# Mutations at the interface of an antibody Fv and a Micromonosporaceae carrier protein

The target was a carrier domain-containing protein from Micromonosporaceae, possibly a single domain of it. Its sequence was: MTAATLEADLAALVAQASEGGITAADALAEQESLGLLGLTSLGFLRLIHAVERGYGVALDLDDDVSFMDTVASLAAHLREQGI

The site was a largely helical surface with flanking loops, approached by this starting Fv: VH: QVQLVQSGAEVKKPGASVKVSCKASGYTSTDYVFEWVRQAPRQGLEWMGEILDYNDNTRLNQKFKDRVTMTRDTSTSTVYMELSSLRSEDTAVYYCARLVLDILQYYWGQGTLVTVSS VL: DIVMTQTPLSLSVTPGQPASISCRSSQSLPPISAAATLYWYLHKPGQPPQLLIYEDSKRFSGVPDRFSGSGSGTDFTLKISRVEAEDVGVYYCMQRSIVSNTFGGGTKVEIK

Modelled complex:
Amino acid sequence: MTAATLEADLAALVAQASEGGITAADALAEQESLGLLGLTSLGFLRLIHAVERGYGVALDLDDDVSFMDTVASLAAHLREQGI
Amino acid sequence: QVQLVQSGAEVKKPGASVKVSCKASGYTSTDYVFEWVRQAPRQGLEWMGEILDYNDNTRLNQKFKDRVTMTRDTSTSTVYMELSSLRSEDTAVYYCARLVLDILQYYWGQGTLVTVSS
Amino acid sequence: DIVMTQTPLSLSVTPGQPASISCRSSQSLPPISAAATLYWYLHKPGQPPQLLIYEDSKRFSGVPDRFSGSGSGTDFTLKISRVEAEDVGVYYCMQRSIVSNTFGGGTKVEIK
Repeated sequence: MTAATLEADLAALVAQASEGGITAADALAEQESLGLLGLTSLGFLRLIHAVERGYGVALDLDDDVSFMDTVASLAAHLREQGI
Repeated sequence: QVQLVQSGAEVKKPGASVKVSCKASGYTSTDYVFEWVRQAPRQGLEWMGEILDYNDNTRLNQKFKDRVTMTRDTSTSTVYMELSSLRSEDTAVYYCARLVLDILQYYWGQGTLVTVSS
Repeated sequence: DIVMTQTPLSLSVTPGQPASISCRSSQSLPPISAAATLYWYLHKPGQPPQLLIYEDSKRFSGVPDRFSGSGSGTDFTLKISRVEAEDVGVYYCMQRSIVSNTFGGGTKVEIK
């Protein structure tokens, strides 16, 4: 998987998690926070579930969750775990 | 029809542990989270934590983190909450709930009374 | 940690009259990193809690339209346009985020 492919896949998962409230294009372009685009806590939980299930990982949610802020930071976090 | 059936009432002494079960039946989705909520007599609701349905990842209320363990047994469709080092203030009704993420459905168990007394 | 403060602690309401319950958070919702939103629950004696409102103002399936949620930032309100006998119980707000979930202290609603 190329870096562009991972980010594109994650952006699509954001769009699904928001039930169409956030487009994949807007998710991909966001540089600060998906929460500023309107992704709610339920949307984040859906995204976490989709990522953990789709990539076979467990995301550590007990401490610093800033890796969830953008598609880019989430992609970087997953690459650190071997994705 | 989705149902959550919890284990029966328990009487425990201070310092013991309790393990409450919550058995799910009638469901067809794996996109869900189980959470545990309790209510002590004359007190409000208190969220204890949650466990994800597919990888056993948990998210725990810091108040309970050192005393609570949440597990699941996929072969019996059962989740468990174990609370150790029990104190009298742990006397409460303990509820399990199932949140279905993709279509936003919410199901609750009937509650389990745990009484901690000397 | 986000602390949720409810007022009043109790209400006695004449049937058919409106009721209003306030919930205030210790910090603005949503915080950027936590994406917290506000939920409302009703807990009737002898029954499990039930969800009324999710994500600040969205009515959960099957909840009558006399219930409405509003607010943003730190101040949130649940309104019941006409209280009925079946609405008796304790109402809880709850913030839900990816970091933690926190109930308010509850507001008891009674019929007088």

Numbering is sequential along each chain. Antibody residues are labelled heavy or light, and all others belong to the target. Structures and outcomes were computed, so statements about binding describe predicted interface quality, untested by experiment.

At the site, a hydrophobic patch including Leu42, Phe44, Leu45, Ile48 and Val65 adjoined two polar regions. Thr40 and Ser41 faced the light chain, while Arg46, His49, Glu52 and Arg53 faced the heavy chain. Each variant was built on and compared with the reference, meaning the best design up to that point.

## Heavy p.Asn57Leu and light p.Val99Tyr

Placing leucine in CDR-H2 and tyrosine in CDR-L3 decreased predicted affinity. Heavy Asn57 had hydrogen-bonded to Glu52 and the Leu59 backbone, and light Val99 had rested against Val65. The variant could not be positioned reliably, so lost hydrogen bonding and crowding by tyrosine remained only possible causes.

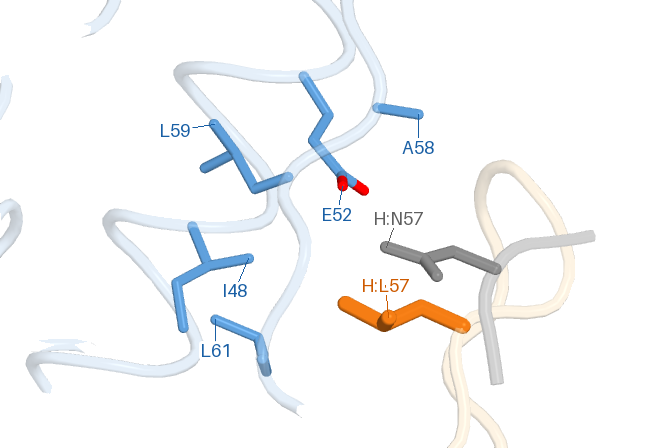
Heavy p.Asn57Leu, with the old side chain in gray, the new one in orange, and target residues including Glu52 and Leu59 in blue. In every panel, a dashed line is a polar contact in that particular model; a bond that most other predictions lack is treated as absent in the text.

## Heavy p.Leu101Gln and light p.Arg96Ser

With glutamine in CDR-H3 and serine in CDR-L3, the variant ranked far lower. Heavy Leu101 had packed against Leu45, Arg46 and His49, and light Arg96 had made a backbone hydrogen bond to Ser41. No dependable structure emerged, but polar glutamine plausibly suited the surface around Leu45 poorly.

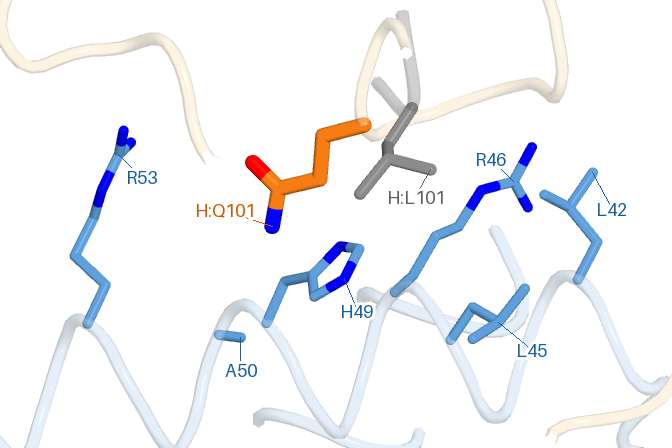
Heavy p.Leu101Gln beside target Leu42, Leu45, Arg46 and His49.

## Light p.Ala36Asn and light p.Glu55Arg

Asparagine in CDR-L1 and a charge reversal in CDR-L2 made the modelled interaction much weaker. Light Ala36 had lacked a stable target contact, whereas light Glu55 had hydrogen-bonded to Thr40 and packed against it and Leu42. Arginine may have failed to replace that hydrogen-bond acceptor, although the new arrangement was too uncertain to tell.

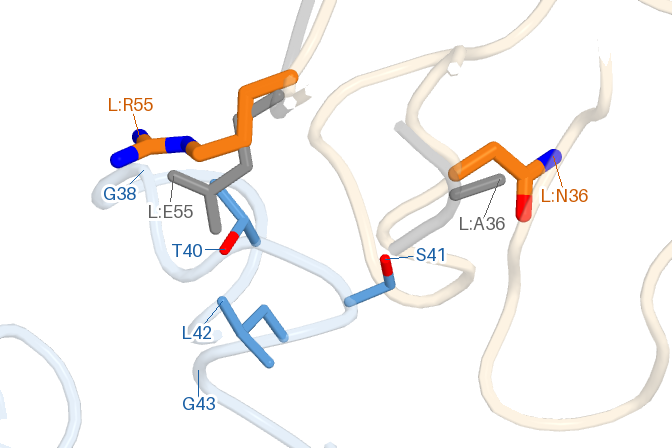
Light p.Glu55Arg and p.Ala36Asn with target Thr40, Ser41 and Leu42.

## Light p.Ser33Arg and light p.Ala35Val

Enlarging these CDR-L1 residues left predicted affinity essentially unchanged, and the starting design remained the reference. Light Ser33 had only grazed Val65 and Asp69, while arginine formed a salt bridge with Asp69. Light Val35 touched Gly35 but lost alanine's Phe44 packing and its backbone hydrogen bond with Ser41. The gain and losses may have cancelled.

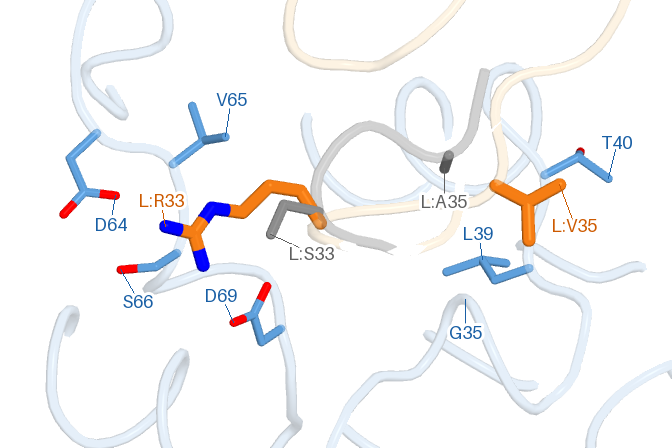
Light p.Ala35Val and p.Ser33Arg with target Gly35, Thr40, Val65 and Asp69.

## Heavy p.Asp31Thr and light p.Thr37Leu

The variant with threonine in CDR-H1 and leucine in CDR-L1 ranked lower. Heavy Thr31 still touched His49 but lacked aspartate's hydrogen bond to it and the salt bridge with Arg53. Light Leu37 kept the Thr40 contact without threonine's hydrogen bond to Ser41, and light Glu55 parted from Leu42. Either mutation's loss of polar interactions could have contributed.

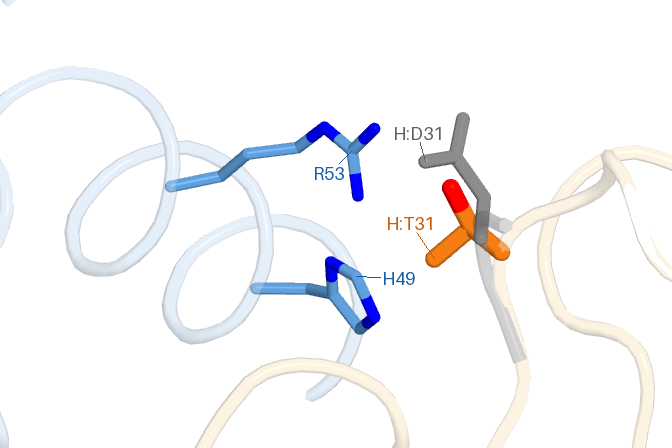
Heavy p.Asp31Thr beside target His49 and Arg53.

## Heavy p.Arg59Thr and heavy p.Leu101Asn

Small polar residues at these CDR-H2 and CDR-H3 positions decreased predicted affinity sharply. Heavy Arg59 had lain against Leu61, and heavy Leu101 against the helix bearing Leu45. Both replacements offered less nonpolar surface, a possible explanation that no reliable model was available to confirm.

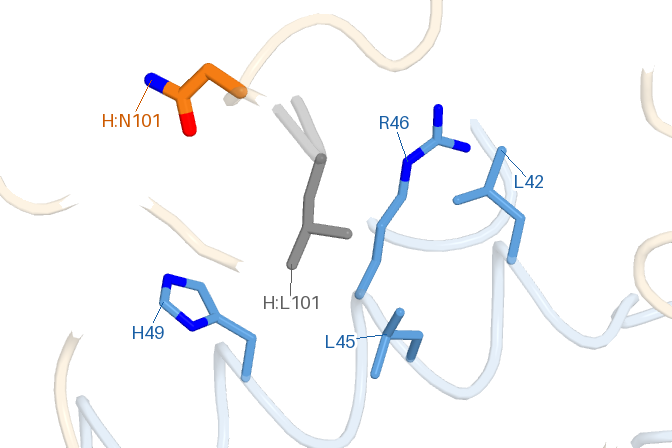
Heavy p.Leu101Asn, superimposed on the earlier design's pose, with target Leu42, Leu45, Arg46 and His49.

## Light p.Ser33Arg and light p.Arg96His

Pairing the CDR-L1 arginine with histidine in CDR-L3 increased predicted affinity, and this variant became the reference. Light Arg33 again reached Asp69. Light His96 preserved the backbone hydrogen bond to Ser41 and added packing and another hydrogen bond there, while heavy Tyr54 gained a bond to the Arg53 backbone. The compact, polar ring appeared to suit Ser41, but neither mutation was tested alone.

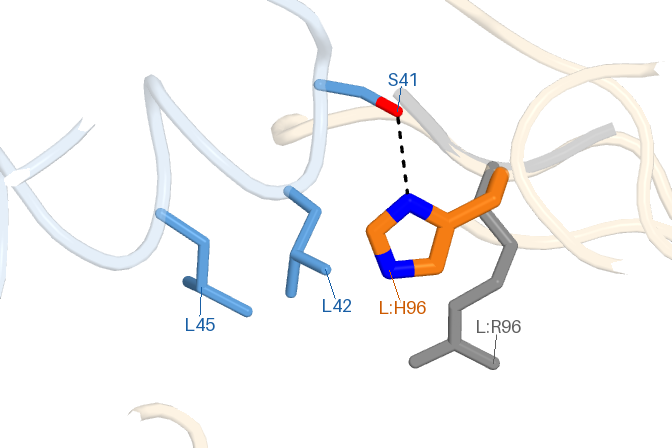
Light p.Arg96His beside target Ser41, Leu42 and Leu45.

## Light p.Ala34Ile and light p.Thr37Asp

With isoleucine and aspartate in CDR-L1, the modelled interaction grew stronger, and both mutations joined the reference. Light Ala34 had merely brushed Phe44, whereas isoleucine packed against Val65. Light Asp37 gave up threonine's Thr40 packing but hydrogen-bonded to the backbone of Ser41 as well as its side chain, as a carboxylate with two accepting oxygens can.

Heavy Asn57, heavy Arg59 and heavy Leu101 gained contacts with Ala58, Leu45 and Leu42, respectively. Together, the gains apparently outweighed losing the backbone bond between light Ala35 and Ser41, the new heavy Tyr54 bond, and light Glu55's contact with Leu42.

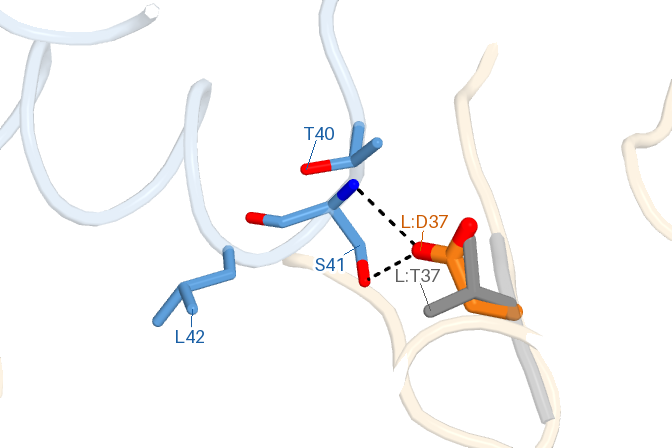
Light p.Thr37Asp beside target Thr40, Ser41 and Leu42.

## Light p.Asp56Val and light p.Ile98Leu

Valine in CDR-L2 and leucine in CDR-L3 gave a lower-ranking variant. Neither residue at light position 56 engaged the target consistently, and light Leu98 retained isoleucine's contacts with Phe44, Leu45, Ile48 and Val65. Elsewhere, some packing against His49, Ala58 and Val65 disappeared while Leu42 gained partners. The contacts offered no clear explanation.

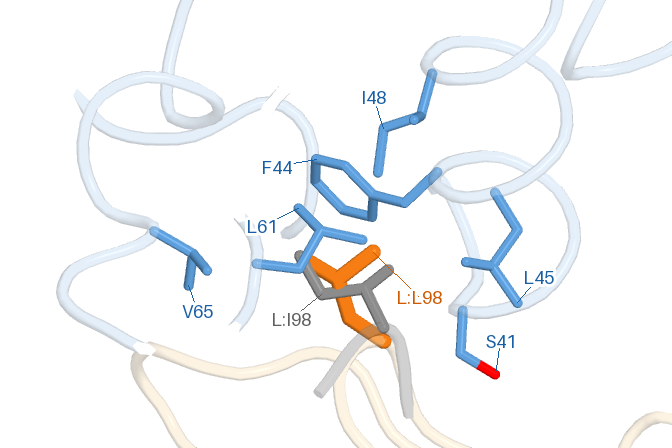
Light p.Ile98Leu among target Phe44, Leu45, Ile48 and Val65.

## Heavy p.Asp102Tyr and light p.Glu55Trp

When aromatic residues replaced these acids in CDR-H3 and CDR-L2, predicted affinity decreased greatly. Heavy Asp102 had bonded through its backbone to Arg46, and light Glu55 had hydrogen-bonded to Thr40. Added bulk or lost charge may have been responsible, but the complex could not be modelled with confidence.

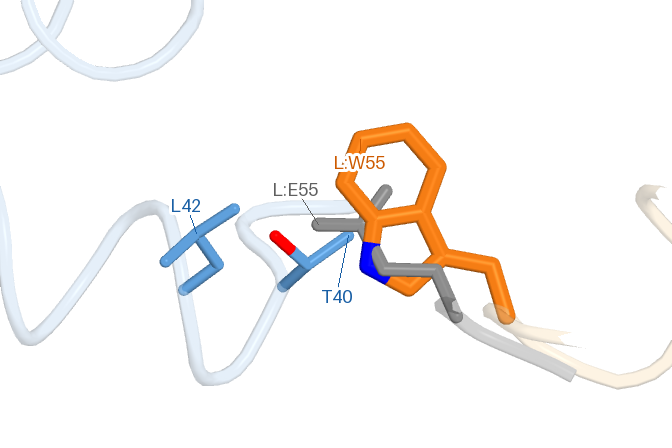
Light p.Glu55Trp beside target Thr40 and Leu42.

## Light p.His96Asn and light p.Ile98Leu

These CDR-L3 mutations weakened the modelled interaction. Light Asn96 scarcely reached Ser41, losing histidine's hydrogen bonds. Light Leu98 kept Phe44 but exchanged Leu45, Ile48 and Val65 for Met68, and some heavy-chain packing also receded. Since leucine had preserved its contacts in the earlier pairing, its shift here may have depended on the nearby asparagine.

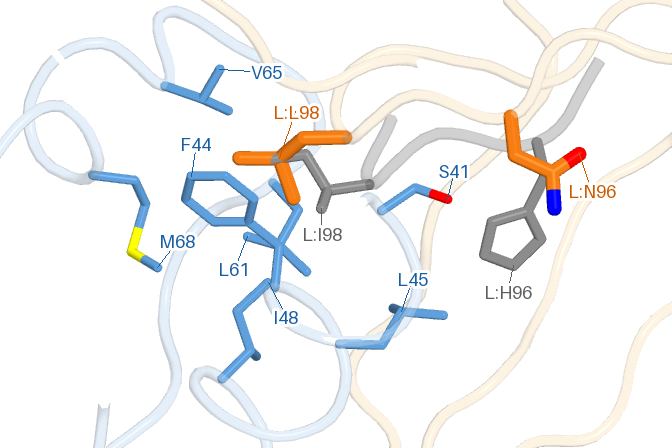
Light p.Ile98Leu and p.His96Asn with target Ser41, Phe44, Leu45, Val65 and Met68.

## Heavy p.Leu101Trp and light p.Ala35Thr

With tryptophan in CDR-H3 and threonine in CDR-L1, predicted affinity decreased. Heavy Trp101 held Arg46 and His49 but lost leucine's contacts with Leu42 and Leu45, and heavy Asp102 lost its bond to Arg46. Light Thr35 retained Thr40 and Phe44 but no longer packed against Ser41. Both larger side chains thus reached fewer target residues, suggesting a poorer fit.

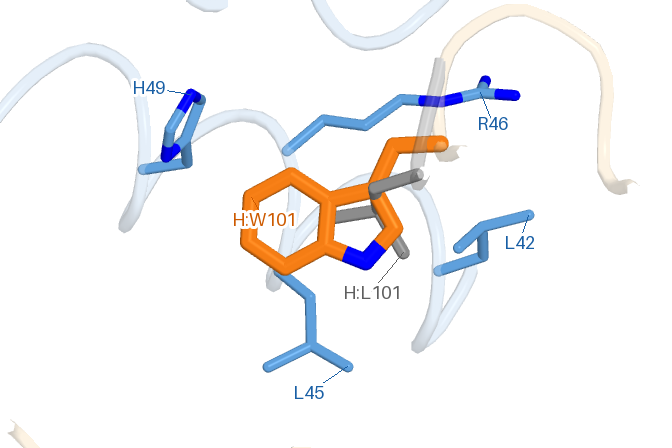
Heavy p.Leu101Trp with target Leu42, Leu45, Arg46 and His49.

## Heavy p.Arg59Asn and light p.Asp37Trp

The variant carrying asparagine in CDR-H2 and tryptophan in CDR-L1 ranked far below the reference. Heavy Arg59 had packed against Leu45 and Leu61, whereas the shorter asparagine only skimmed Leu61 and Asp62. Light Trp37 touched Thr40 and Ser41 without aspartate's hydrogen bonds, and heavy Tyr54 lost its bond to Glu52. Tryptophan's packing seemingly could not offset these losses.

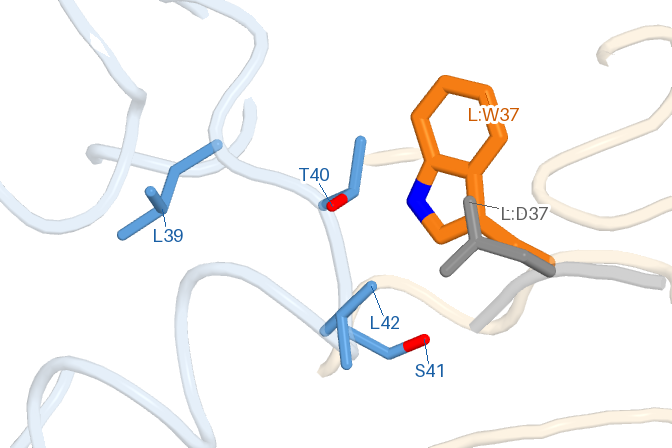
Light p.Asp37Trp beside target Leu39, Thr40, Ser41 and Leu42.

## Heavy p.Leu101Lys and light p.Val99Ile

Introducing lysine in CDR-H3 and isoleucine in CDR-L3 made the modelled interaction far weaker. Light Ile99 maintained the Val65 contact, but heavy Lys101 kept none of leucine's interactions. Lysine was the likelier cause, since its positive charge would be unfavorable beside Leu42, Leu45 and Arg46.

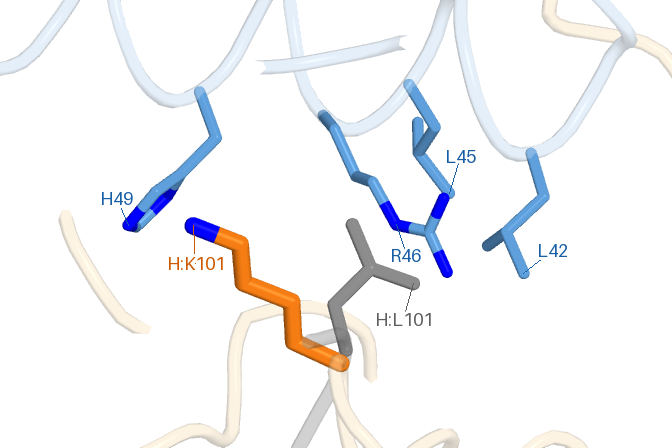
Heavy p.Leu101Lys with target Leu42, Leu45, Arg46 and His49.

## Heavy p.Leu101Phe and light p.Ser97Ile

Phenylalanine in CDR-H3 together with isoleucine in CDR-L3 brought a large decrease in predicted affinity. Heavy Phe101 touched Leu45 and His49 but lost Leu42 and Arg46, including the backbone hydrogen bond. Light position 97 made only marginal contact before and after. A flat ring may have matched this surface less well than branched leucine, although an indirect effect of light Ile97 was not excluded.

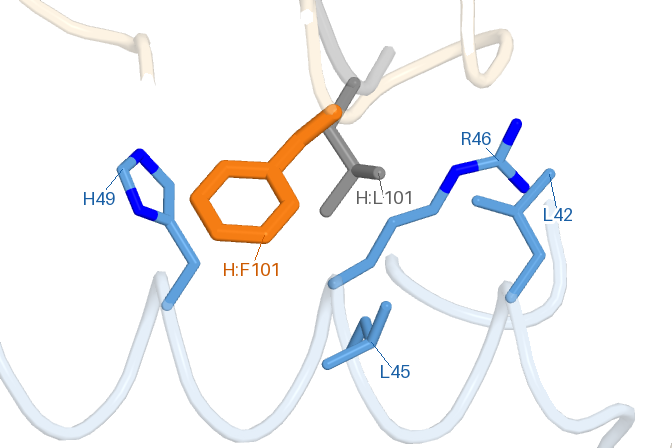
Heavy p.Leu101Phe beside target Leu42, Leu45, Arg46 and His49.

## The final design and the target's preferences

The best design carried light p.Ser33Arg, p.Ala34Ile, p.Thr37Asp and p.Arg96His, with the heavy chain unchanged. It ranked far higher than the start, and its interface was predicted with moderate confidence.

Its sequence was: VH: QVQLVQSGAEVKKPGASVKVSCKASGYTSTDYVFEWVRQAPRQGLEWMGEILDYNDNTRLNQKFKDRVTMTRDTSTSTVYMELSSLRSEDTAVYYCARLVLDILQYYWGQGTLVTVSS VL: DIVMTQTPLSLSVTPGQPASISCRSSQSLPPIRIAADLYWYLHKPGQPPQLLIYEDSKRFSGVPDRFSGSGSGTDFTLKISRVEAEDVGVYYCMQHSIVSNTFGGGTKVEIK

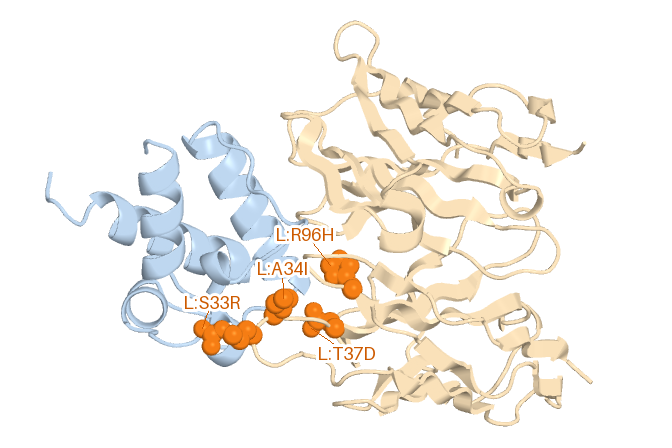
The final complex, with the target in pale blue, the antibody in pale orange and the mutated side chains as orange spheres.

The predictions favored hydrogen-bonding partners for Thr40 and Ser41, supplied by light Glu55, light Asp37 and light His96, with a small alanine at light position 35. Over the hydrophobic patch they favored branched aliphatic residues, centrally heavy Leu101 and light Ile98, supported by heavy Leu104, light Ile34 and light Val99. At the edges, light Arg33 paired with Asp69 and heavy Asp31 with Arg53. Heavy Tyr54, heavy Asn55 and heavy Asn57 hydrogen-bonded to Glu52, and the long heavy Arg59 spanned Leu45 and Leu61.

Because mutations came in pairs, preferences at single positions remained inferences. Within that limit, the predictions argued against polar, charged or aromatic replacements for heavy Leu101, hydrophobic residues at light position 37, arginine or tryptophan at light position 55, and even the conservative change to leucine at light position 98.